User: The target is a bacterial protein containing a polymerase nucleotidyl transferase domain, and the starting design is a 93-residue minibinder. How does it sit?

Target: MIGKRRTSSKAPVARWYRGADIPMRLIRRFARQVAERFHPDKIVLFGSYAYGTPHADSDVDILVIMPARNQLDQAVKIELACDPPFPLDIIVRTPHNMEWQLAEGASFLTEIMTKAKVLYEKKHSGVGTQSRKRLPARRRHRPEKRTIS

Starting design: MLVFLYRDGRFLRVDPEAVGPLEHPEEGATFPYDGEEYTVTRVREKRDPETRRPYTHVEATRPDGRRAVFLVAPDEDAPPPNFQRLLRFDLDR

Folding the sequences together gives this model.
Amino acid sequence: MIGKRRTSSKAPVARWYRGADIPMRLIRRFARQVAERFHPDKIVLFGSYAYGTPHADSDVDILVIMPARNQLDQAVKIELACDPPFPLDIIVRTPHNMEWQLAEGASFLTEIMTKAKVLYEKKHSGVGTQSRKRLPARRRHRPEKRTIS
Amino acid sequence: MLVFLYRDGRFLRVDPEAVGPLEHPEEGATFPYDGEEYTVTRVREKRDPETRRPYTHVEATRPDGRRAVFLVAPDEDAPPPNFQRLLRFDLDR
Repeated sequence: MIGKRRTSSKAPVARWYRGADIPMRLIRRFARQVAERFHPDKIVLFGSYAYGTPHADSDVDILVIMPARNQLDQAVKIELACDPPFPLDIIVRTPHNMEWQLAEGASFLTEIMTKAKVLYEKKHSGVGTQSRKRLPARRRHRPEKRTIS
Repeated sequence: MLVFLYRDGRFLRVDPEAVGPLEHPEEGATFPYDGEEYTVTRVREKRDPETRRPYTHVEATRPDGRRAVFLVAPDEDAPPPNFQRLLRFDLDR
């Protein structure tokens, strides 16, 4: 007989996690997998899992800062490659885009960077780059305004 | 409806009329596209975290097991910003 159940095979699988039950160790493991495969500059956790109260329908909200030609393209690549066992909401921003939007006062990204938990941050690994470091200025360097037009 | 397909490492613009079943995607359903029969493996309703505009992330497998993603915005006049960026990328490269 046909009808060998599509419904019963879709019962909750023990390895899939729902929004209120996602252990931080799995979130950190996901970040480690992303770091190993994609070598981002930074990965941060935002939203209810970073500074709120997650509930059953919550996603794990992740911002990945890395070079990319297309930010949505990169986000899809990461999700497909790492395939986390929990609901994920991932956004990608390039370092240049982050700098620009924060300087323009983008409230969404400012809130994230103010409240987020850092899951991963790349340390520079170039030994010779230390010799090019400038001394800190005695006065604050104002961010360059975007006069691009 | 505005539809993009992520397949083989790149985005393709999709004619919405070619993927009518993606108006109401269901896990386990199959549909033809571009000479292949896709099987929907996961459907996630999402919202752009900045604008809150809705879109659907549809994961599917091709007959040979390779994975693809259809991104579907229901309102083509007000899609999430990432969809608007994809439209510009296709034109500007």

Expert: The binder lays its strands across a target helix bearing Leu72, Val76, Glu79 and Leu80. One strand also reaches the target's Trp16, a loop meets its Phe108, and the binder's helix rests against its Leu72 and Arg69. All structures and binding changes here are computed, with none checked by measurement. Substituted residues are always the binder's, and the partners they touch are the target's.

User: Lys46 forms a salt bridge with Glu79 and a hydrogen bond to the Leu88 backbone. What does K46Y do?

Expert: It is predicted to bind far worse than the starting design, with no reliable placement on the target. Tyrosine probably cannot replace a flexible, positive side chain among these oxygens.

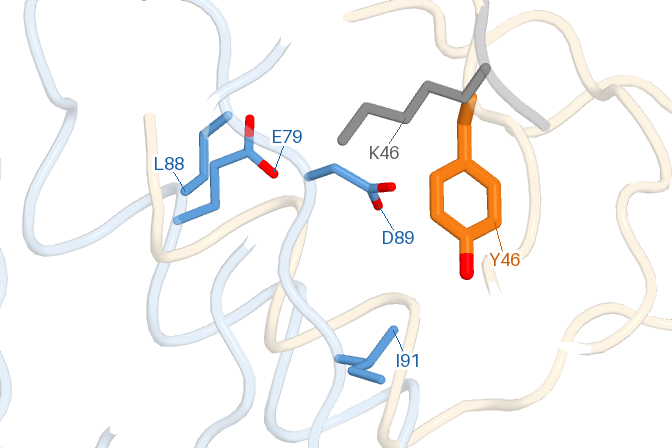
K46Y overlaid on the earlier pose near target Glu79, Leu88, Asp89 and Ile91, with the old side chain gray, the new orange and target residues blue. Here and below, any dashes link polar atoms that lie close in one sampled model; the text goes by what most predictions agree on, which may be fewer bonds.

User: And H57L, where the histidine only grazes Glu79?

Expert: The ranking is essentially unchanged. Leucine meets Val76, but the binder's Arg67 loses its hold on Leu80, perhaps cancelling the gain.

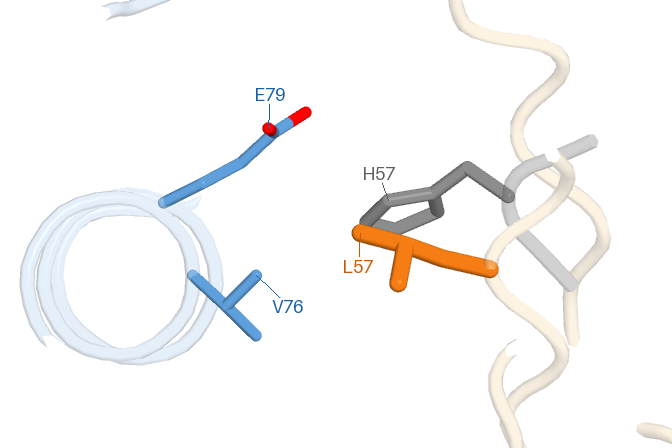
H57L with target Val76 and Glu79.

User: Asn82, in the binder's helix, rests on Leu72. What about N82Q?

Expert: The predicted effect is neutral. Glutamine keeps that contact, and its extra length finds no new partner.

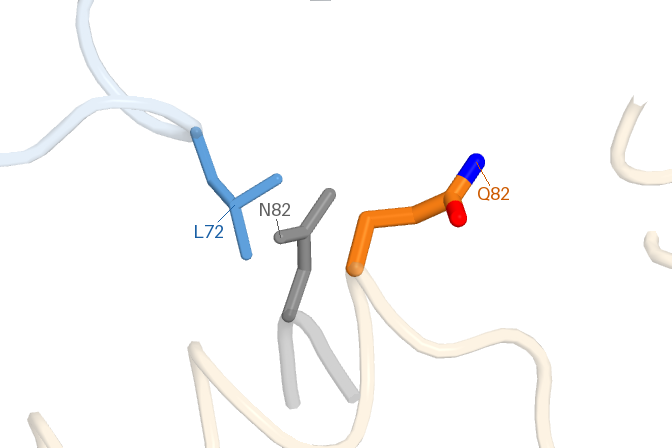
N82Q beside target Leu72.

User: How does F11Y/R85Y fare? Phe11 lies against Leu72 and Asp73, while Arg85 brushes Gln71.

Expert: This candidate ranks lower, and its binding position is uncertain. Neither substitution is tested alone, so the cost cannot be assigned.

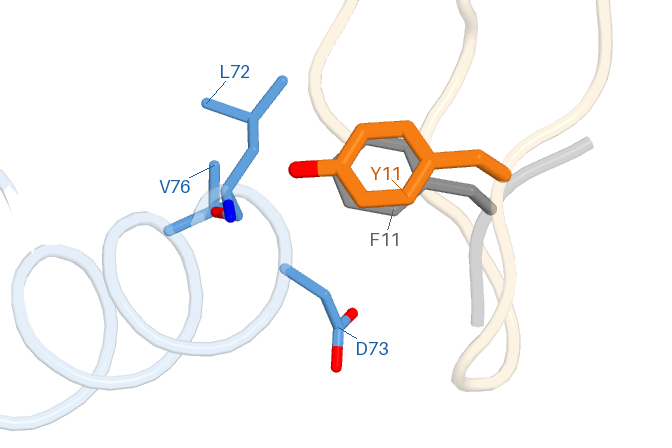
F11Y with target Leu72, Asp73 and Val76.

User: The binder's Arg93 has no lasting contact. Does R93N matter?

Expert: It ranks about level. Asparagine finds no steady partner either, as might be expected at the end of the chain.

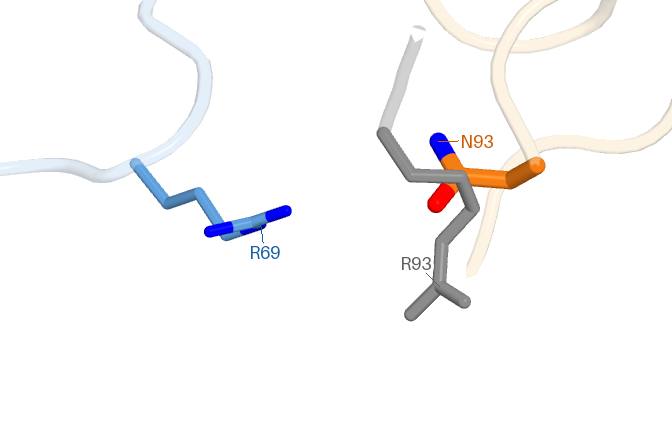
R93N near target Arg69, with the old binder overlaid on the new pose.

User: Arg44 leans on Trp16 and pairs with Glu79. What happens with R44E?

Expert: The predicted effect is strongly negative, and no dependable pose emerges. Reversing the charge likely turns attraction to Glu79 into repulsion.

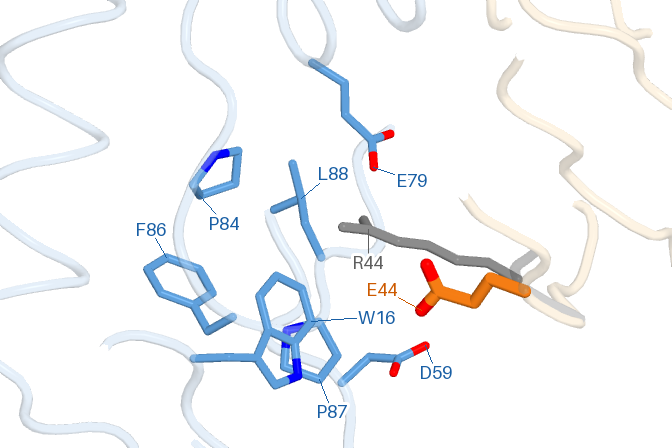
R44E overlaid on the earlier pose among target Trp16, Asp59, Glu79, Pro84, Phe86, Pro87 and Leu88.

User: And R42I/R93A? Arg42 also lies on Trp16, while the binder's Arg93 has no regular partner.

Expert: The pair is expected to hurt, and the placement is unclear. Since position 93 tolerated asparagine, losing Arg42 is the likelier cause, though the pair cannot establish that.

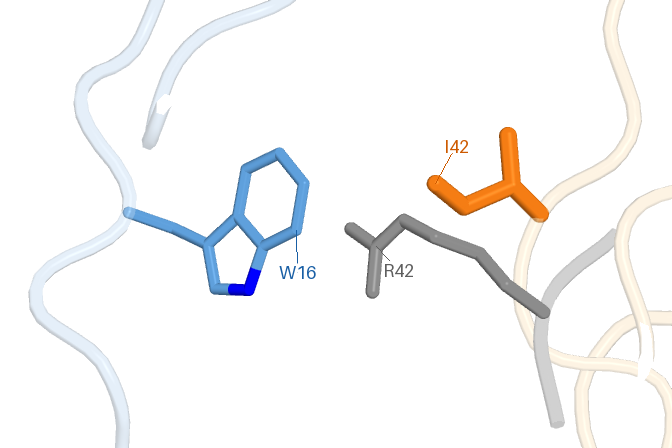
R42I beside target Trp16.

User: What about K46F, at the lysine that bonds to Glu79 and Leu88?

Expert: It ranks far lower, without a trustworthy pose. Both aromatic replacements suggest that this polar site favors lysine's charge and slender shape.

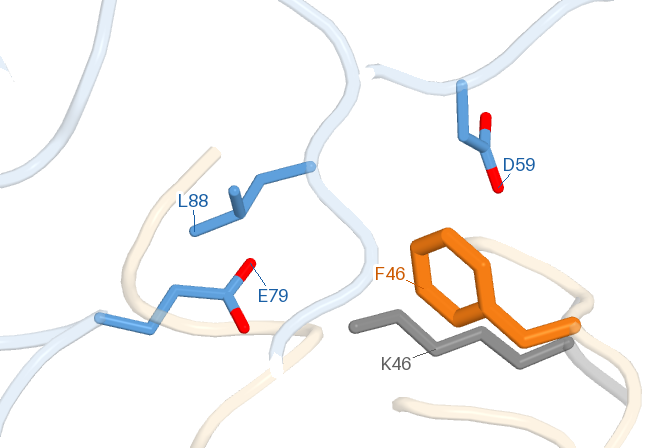
K46F overlaid on the earlier pose near target Asp59, Glu79 and Leu88.

User: Glu50 sits in a loop against Phe108. How does E50R do?

Expert: It is predicted to bind much worse, and the model cannot place it with confidence. Repulsion from the target's nearby Arg93 is possible, but the Phe108 contact alone offers no explanation.

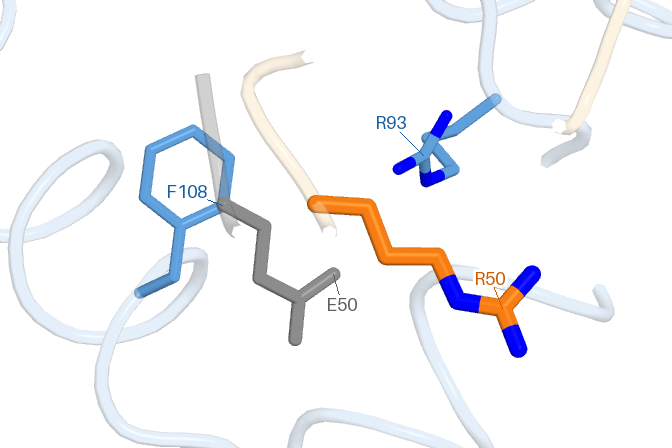
E50R overlaid on the earlier pose near target Arg93 and Phe108.

User: Tyr6 covers Asp73, Val76 and Lys77. What does Y6F do?

Expert: The predicted effect is strongly positive, making this the best design so far. Phenylalanine keeps those contacts and adds Leu80. The binder repositions, its Arg44 gaining a hydrogen bond to the Leu88 backbone and its Lys46 trading Glu79 for Asp89. Without the hydroxyl, the ring probably settles more easily on the helix's hydrophobic face.

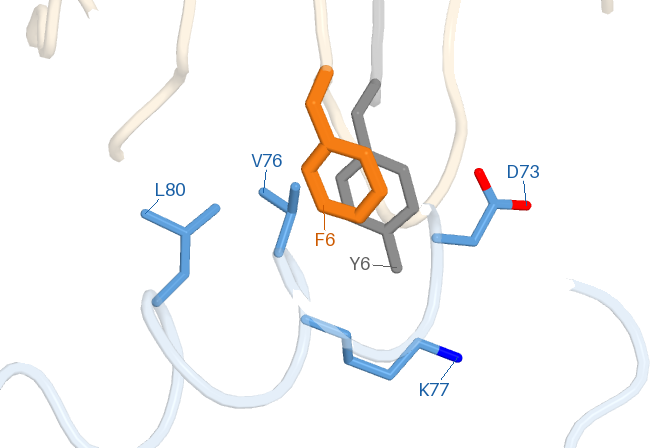
Y6F with target Asp73, Val76, Lys77 and Leu80.

User: Building on Y6F, what about L87Y? Leu87 makes no consistent contact.

Expert: It ranks lower. Tyrosine makes no steady contact either, so the interface does not explain the drop.

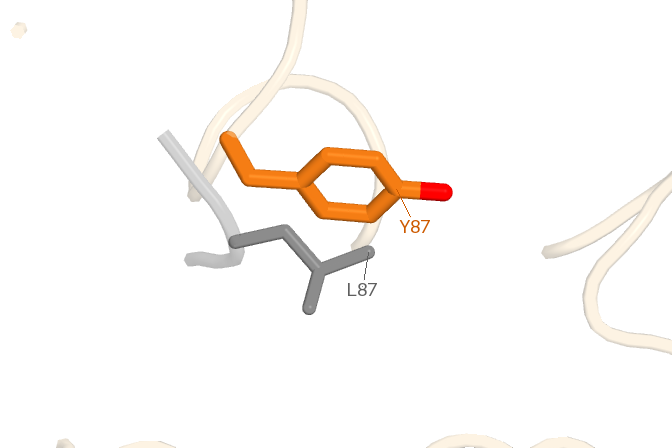
L87Y, with no target residue close enough to draw.

User: Arg67 rests on Leu80, hydrogen-bonds to its backbone and pairs with Asp83, while Arg85 now lacks a steady partner. How does R67V/R85F fare?

Expert: It is expected to hurt badly. Valine scarcely reaches Leu80, and phenylalanine only skims Gln71. The pose moves, with the binder's Arg42 leaving Trp16 and its Arg44 losing both polar bonds; new salt bridges to Asp83 and Glu79 evidently do not compensate. Losing Arg67 is the plausible cause, though it is not isolated.

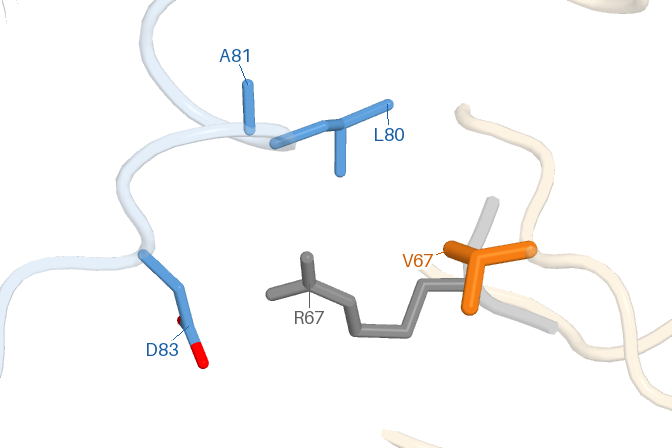
R67V with target Leu80, Ala81 and Asp83.

User: And R85W alone, replacing that unpartnered arginine?

Expert: Predicted binding stays about the same. Tryptophan settles against Gln71, but the binder shifts and its Pro49 leaves Ile91. An aromatic ring here seems tolerable without adding much.

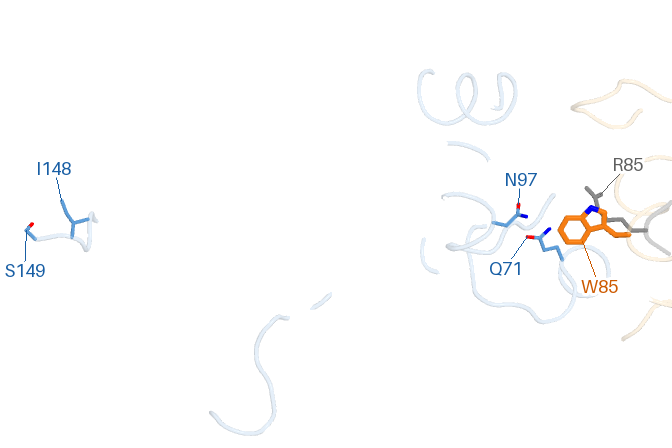
R85W with target Gln71, Asn97, Ile148 and Ser149.

User: Phe11 now touches Leu72, Asp73 and Val76. What does F11K do?

Expert: It is predicted to bind worse. Lysine keeps only Asp73, with no salt bridge. In the altered pose, the binder's Phe6 loses Lys77 and Leu80, and its Arg44 loses the Leu88 bond, although contacts form elsewhere. A long, charged side chain may suit this partly hydrophobic spot poorly.

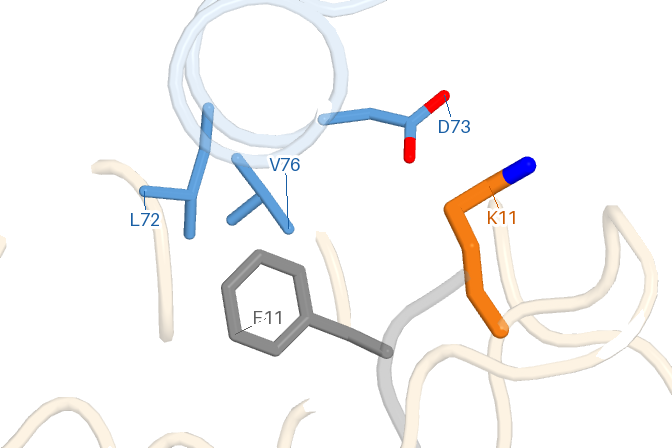
F11K with target Leu72, Asp73 and Val76.

User: What about N82E/R85E? Asn82 touches Leu72, and Arg85 has no stable contact.

Expert: The pair is expected to help and is carried forward with Y6F. Glu82 stays on Leu72 and forms a salt bridge with the target's Arg93, while Glu85 just grazes Leu72. Since glutamine at 82 made no difference, charge is a plausible reason, but either substitution could contribute.

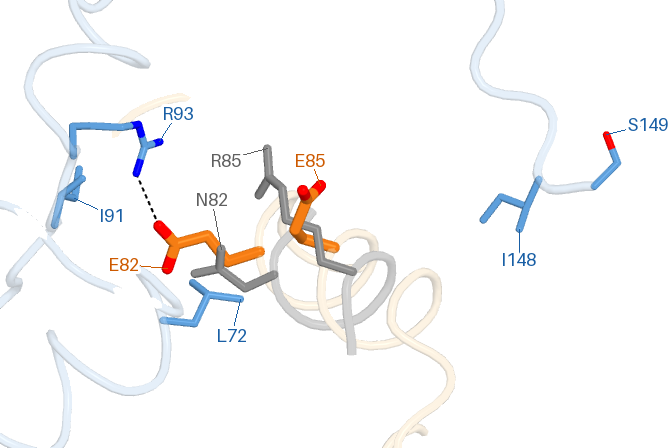
N82E/R85E with target Leu72, Ile91, Arg93, Ile148 and Ser149.

User: Arg42 still rests on Trp16. How does R42L fare?

Expert: It ranks far below the best design so far. Leucine still touches Trp16, but the pose changes: the binder's Phe6 loses Asp73, as does its Phe11 backbone, despite extra packing on Leu72. Together with the isoleucine candidate, this suggests that Trp16 favors arginine's flat, charged end, which can stack on an aromatic ring.

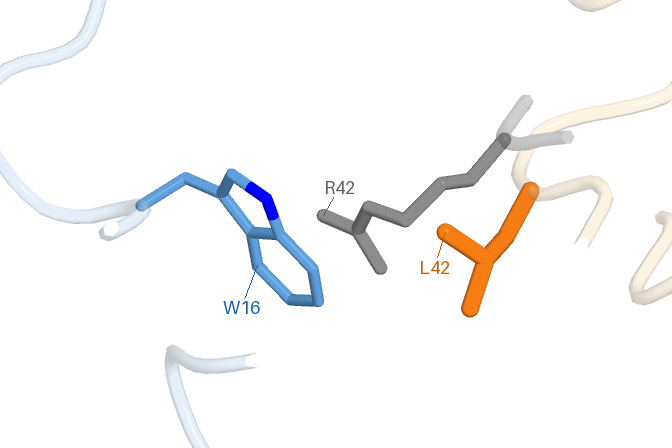
R42L beside target Trp16.

User: And F11A? Phe11 contacts Leu72, Asp73 and Val76, and its backbone hydrogen-bonds to Asp73.

Expert: It is predicted to bind better and becomes the best design so far. Alanine hardly reaches Asp73, but the binder resettles. Its Phe6 gains Leu72 while leaving Lys77 and Leu80, its His57 hydrogen-bonds to Glu79, and its Lys46 lies against Asp89 without the salt bridge. A small residue may allow a fit that the longer lysine does not, though the two were tried in different backgrounds.

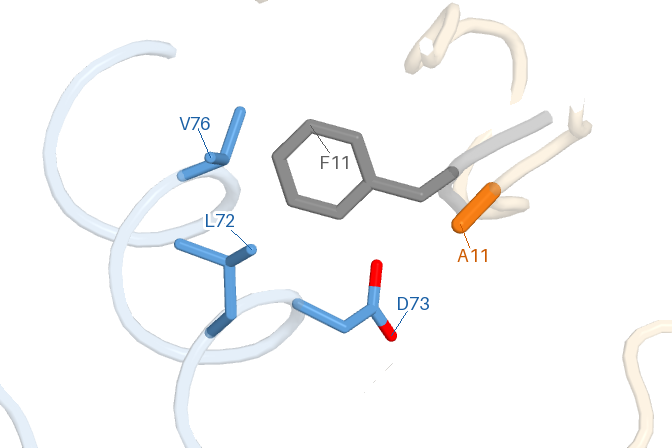
F11A with target Leu72, Asp73 and Val76.

User: Phe89 lies against Arg69 and Asn70. What does F89L do?

Expert: The predicted effect is negative. Leucine keeps Asn70 but loses Arg69, probably because it lacks the broad ring that an arginine can lie against.

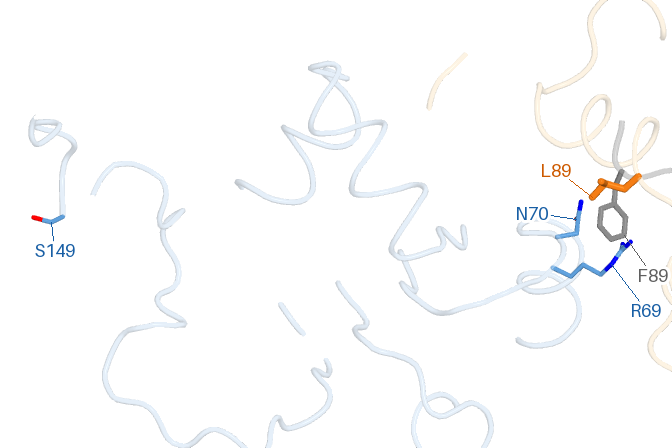
F89L with target Arg69, Asn70 and Ser149.

User: Which design comes out best overall?

Expert: The one carrying Y6F/F11A/N82E/R85E. It is predicted to bind far better than the start, with a confidently modelled interface.

Final design: MLVFLFRDGRALRVDPEAVGPLEHPEEGATFPYDGEEYTVTRVREKRDPETRRPYTHVEATRPDGRRAVFLVAPDEDAPPPEFQELLRFDLDR

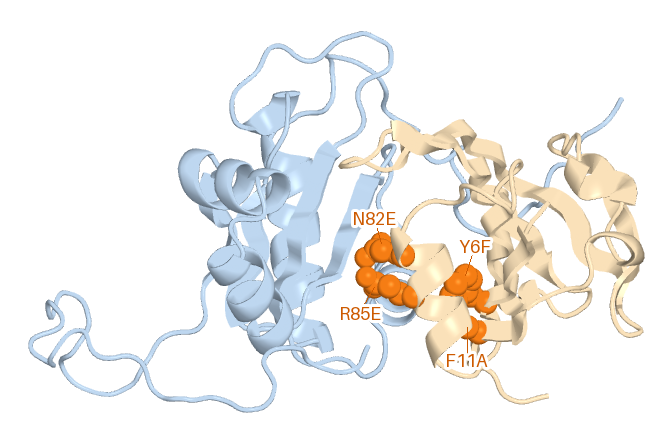
The final complex, with the target pale blue, the binder pale orange and side chains that differ from the start as orange spheres.

User: What does this target want from a binder?

Expert: The predictions favor hydrophobic cover for the target helix, with charged residues around it. The binder's Phe6, Val69, Leu71, Phe83 and Leu86 cover the target's Leu72, Val76 and Leu80. Phenylalanine is preferred to tyrosine at binder position 6, and alanine does well at 11.

The binder's positive side chains appear especially important: Arg42 on Trp16, Arg44 on Trp16 and Glu79, Lys46 at the Leu88 backbone and, less certainly, Arg67 at Leu80 and Asp83. Elsewhere, the predictions favor the binder's Glu50 by Phe108, its Phe89 against Arg69, and glutamates at 82 and 85 together, with Glu82 reaching the target's Arg93.

They disfavor charge reversal at binder positions 44 and 50, aromatics at 46, branched hydrophobic residues at 42, lysine at 11, tyrosine at 87 and leucine at 89. An added contact alone is a poor guide, because a substitution can move the whole binder and cost contacts elsewhere.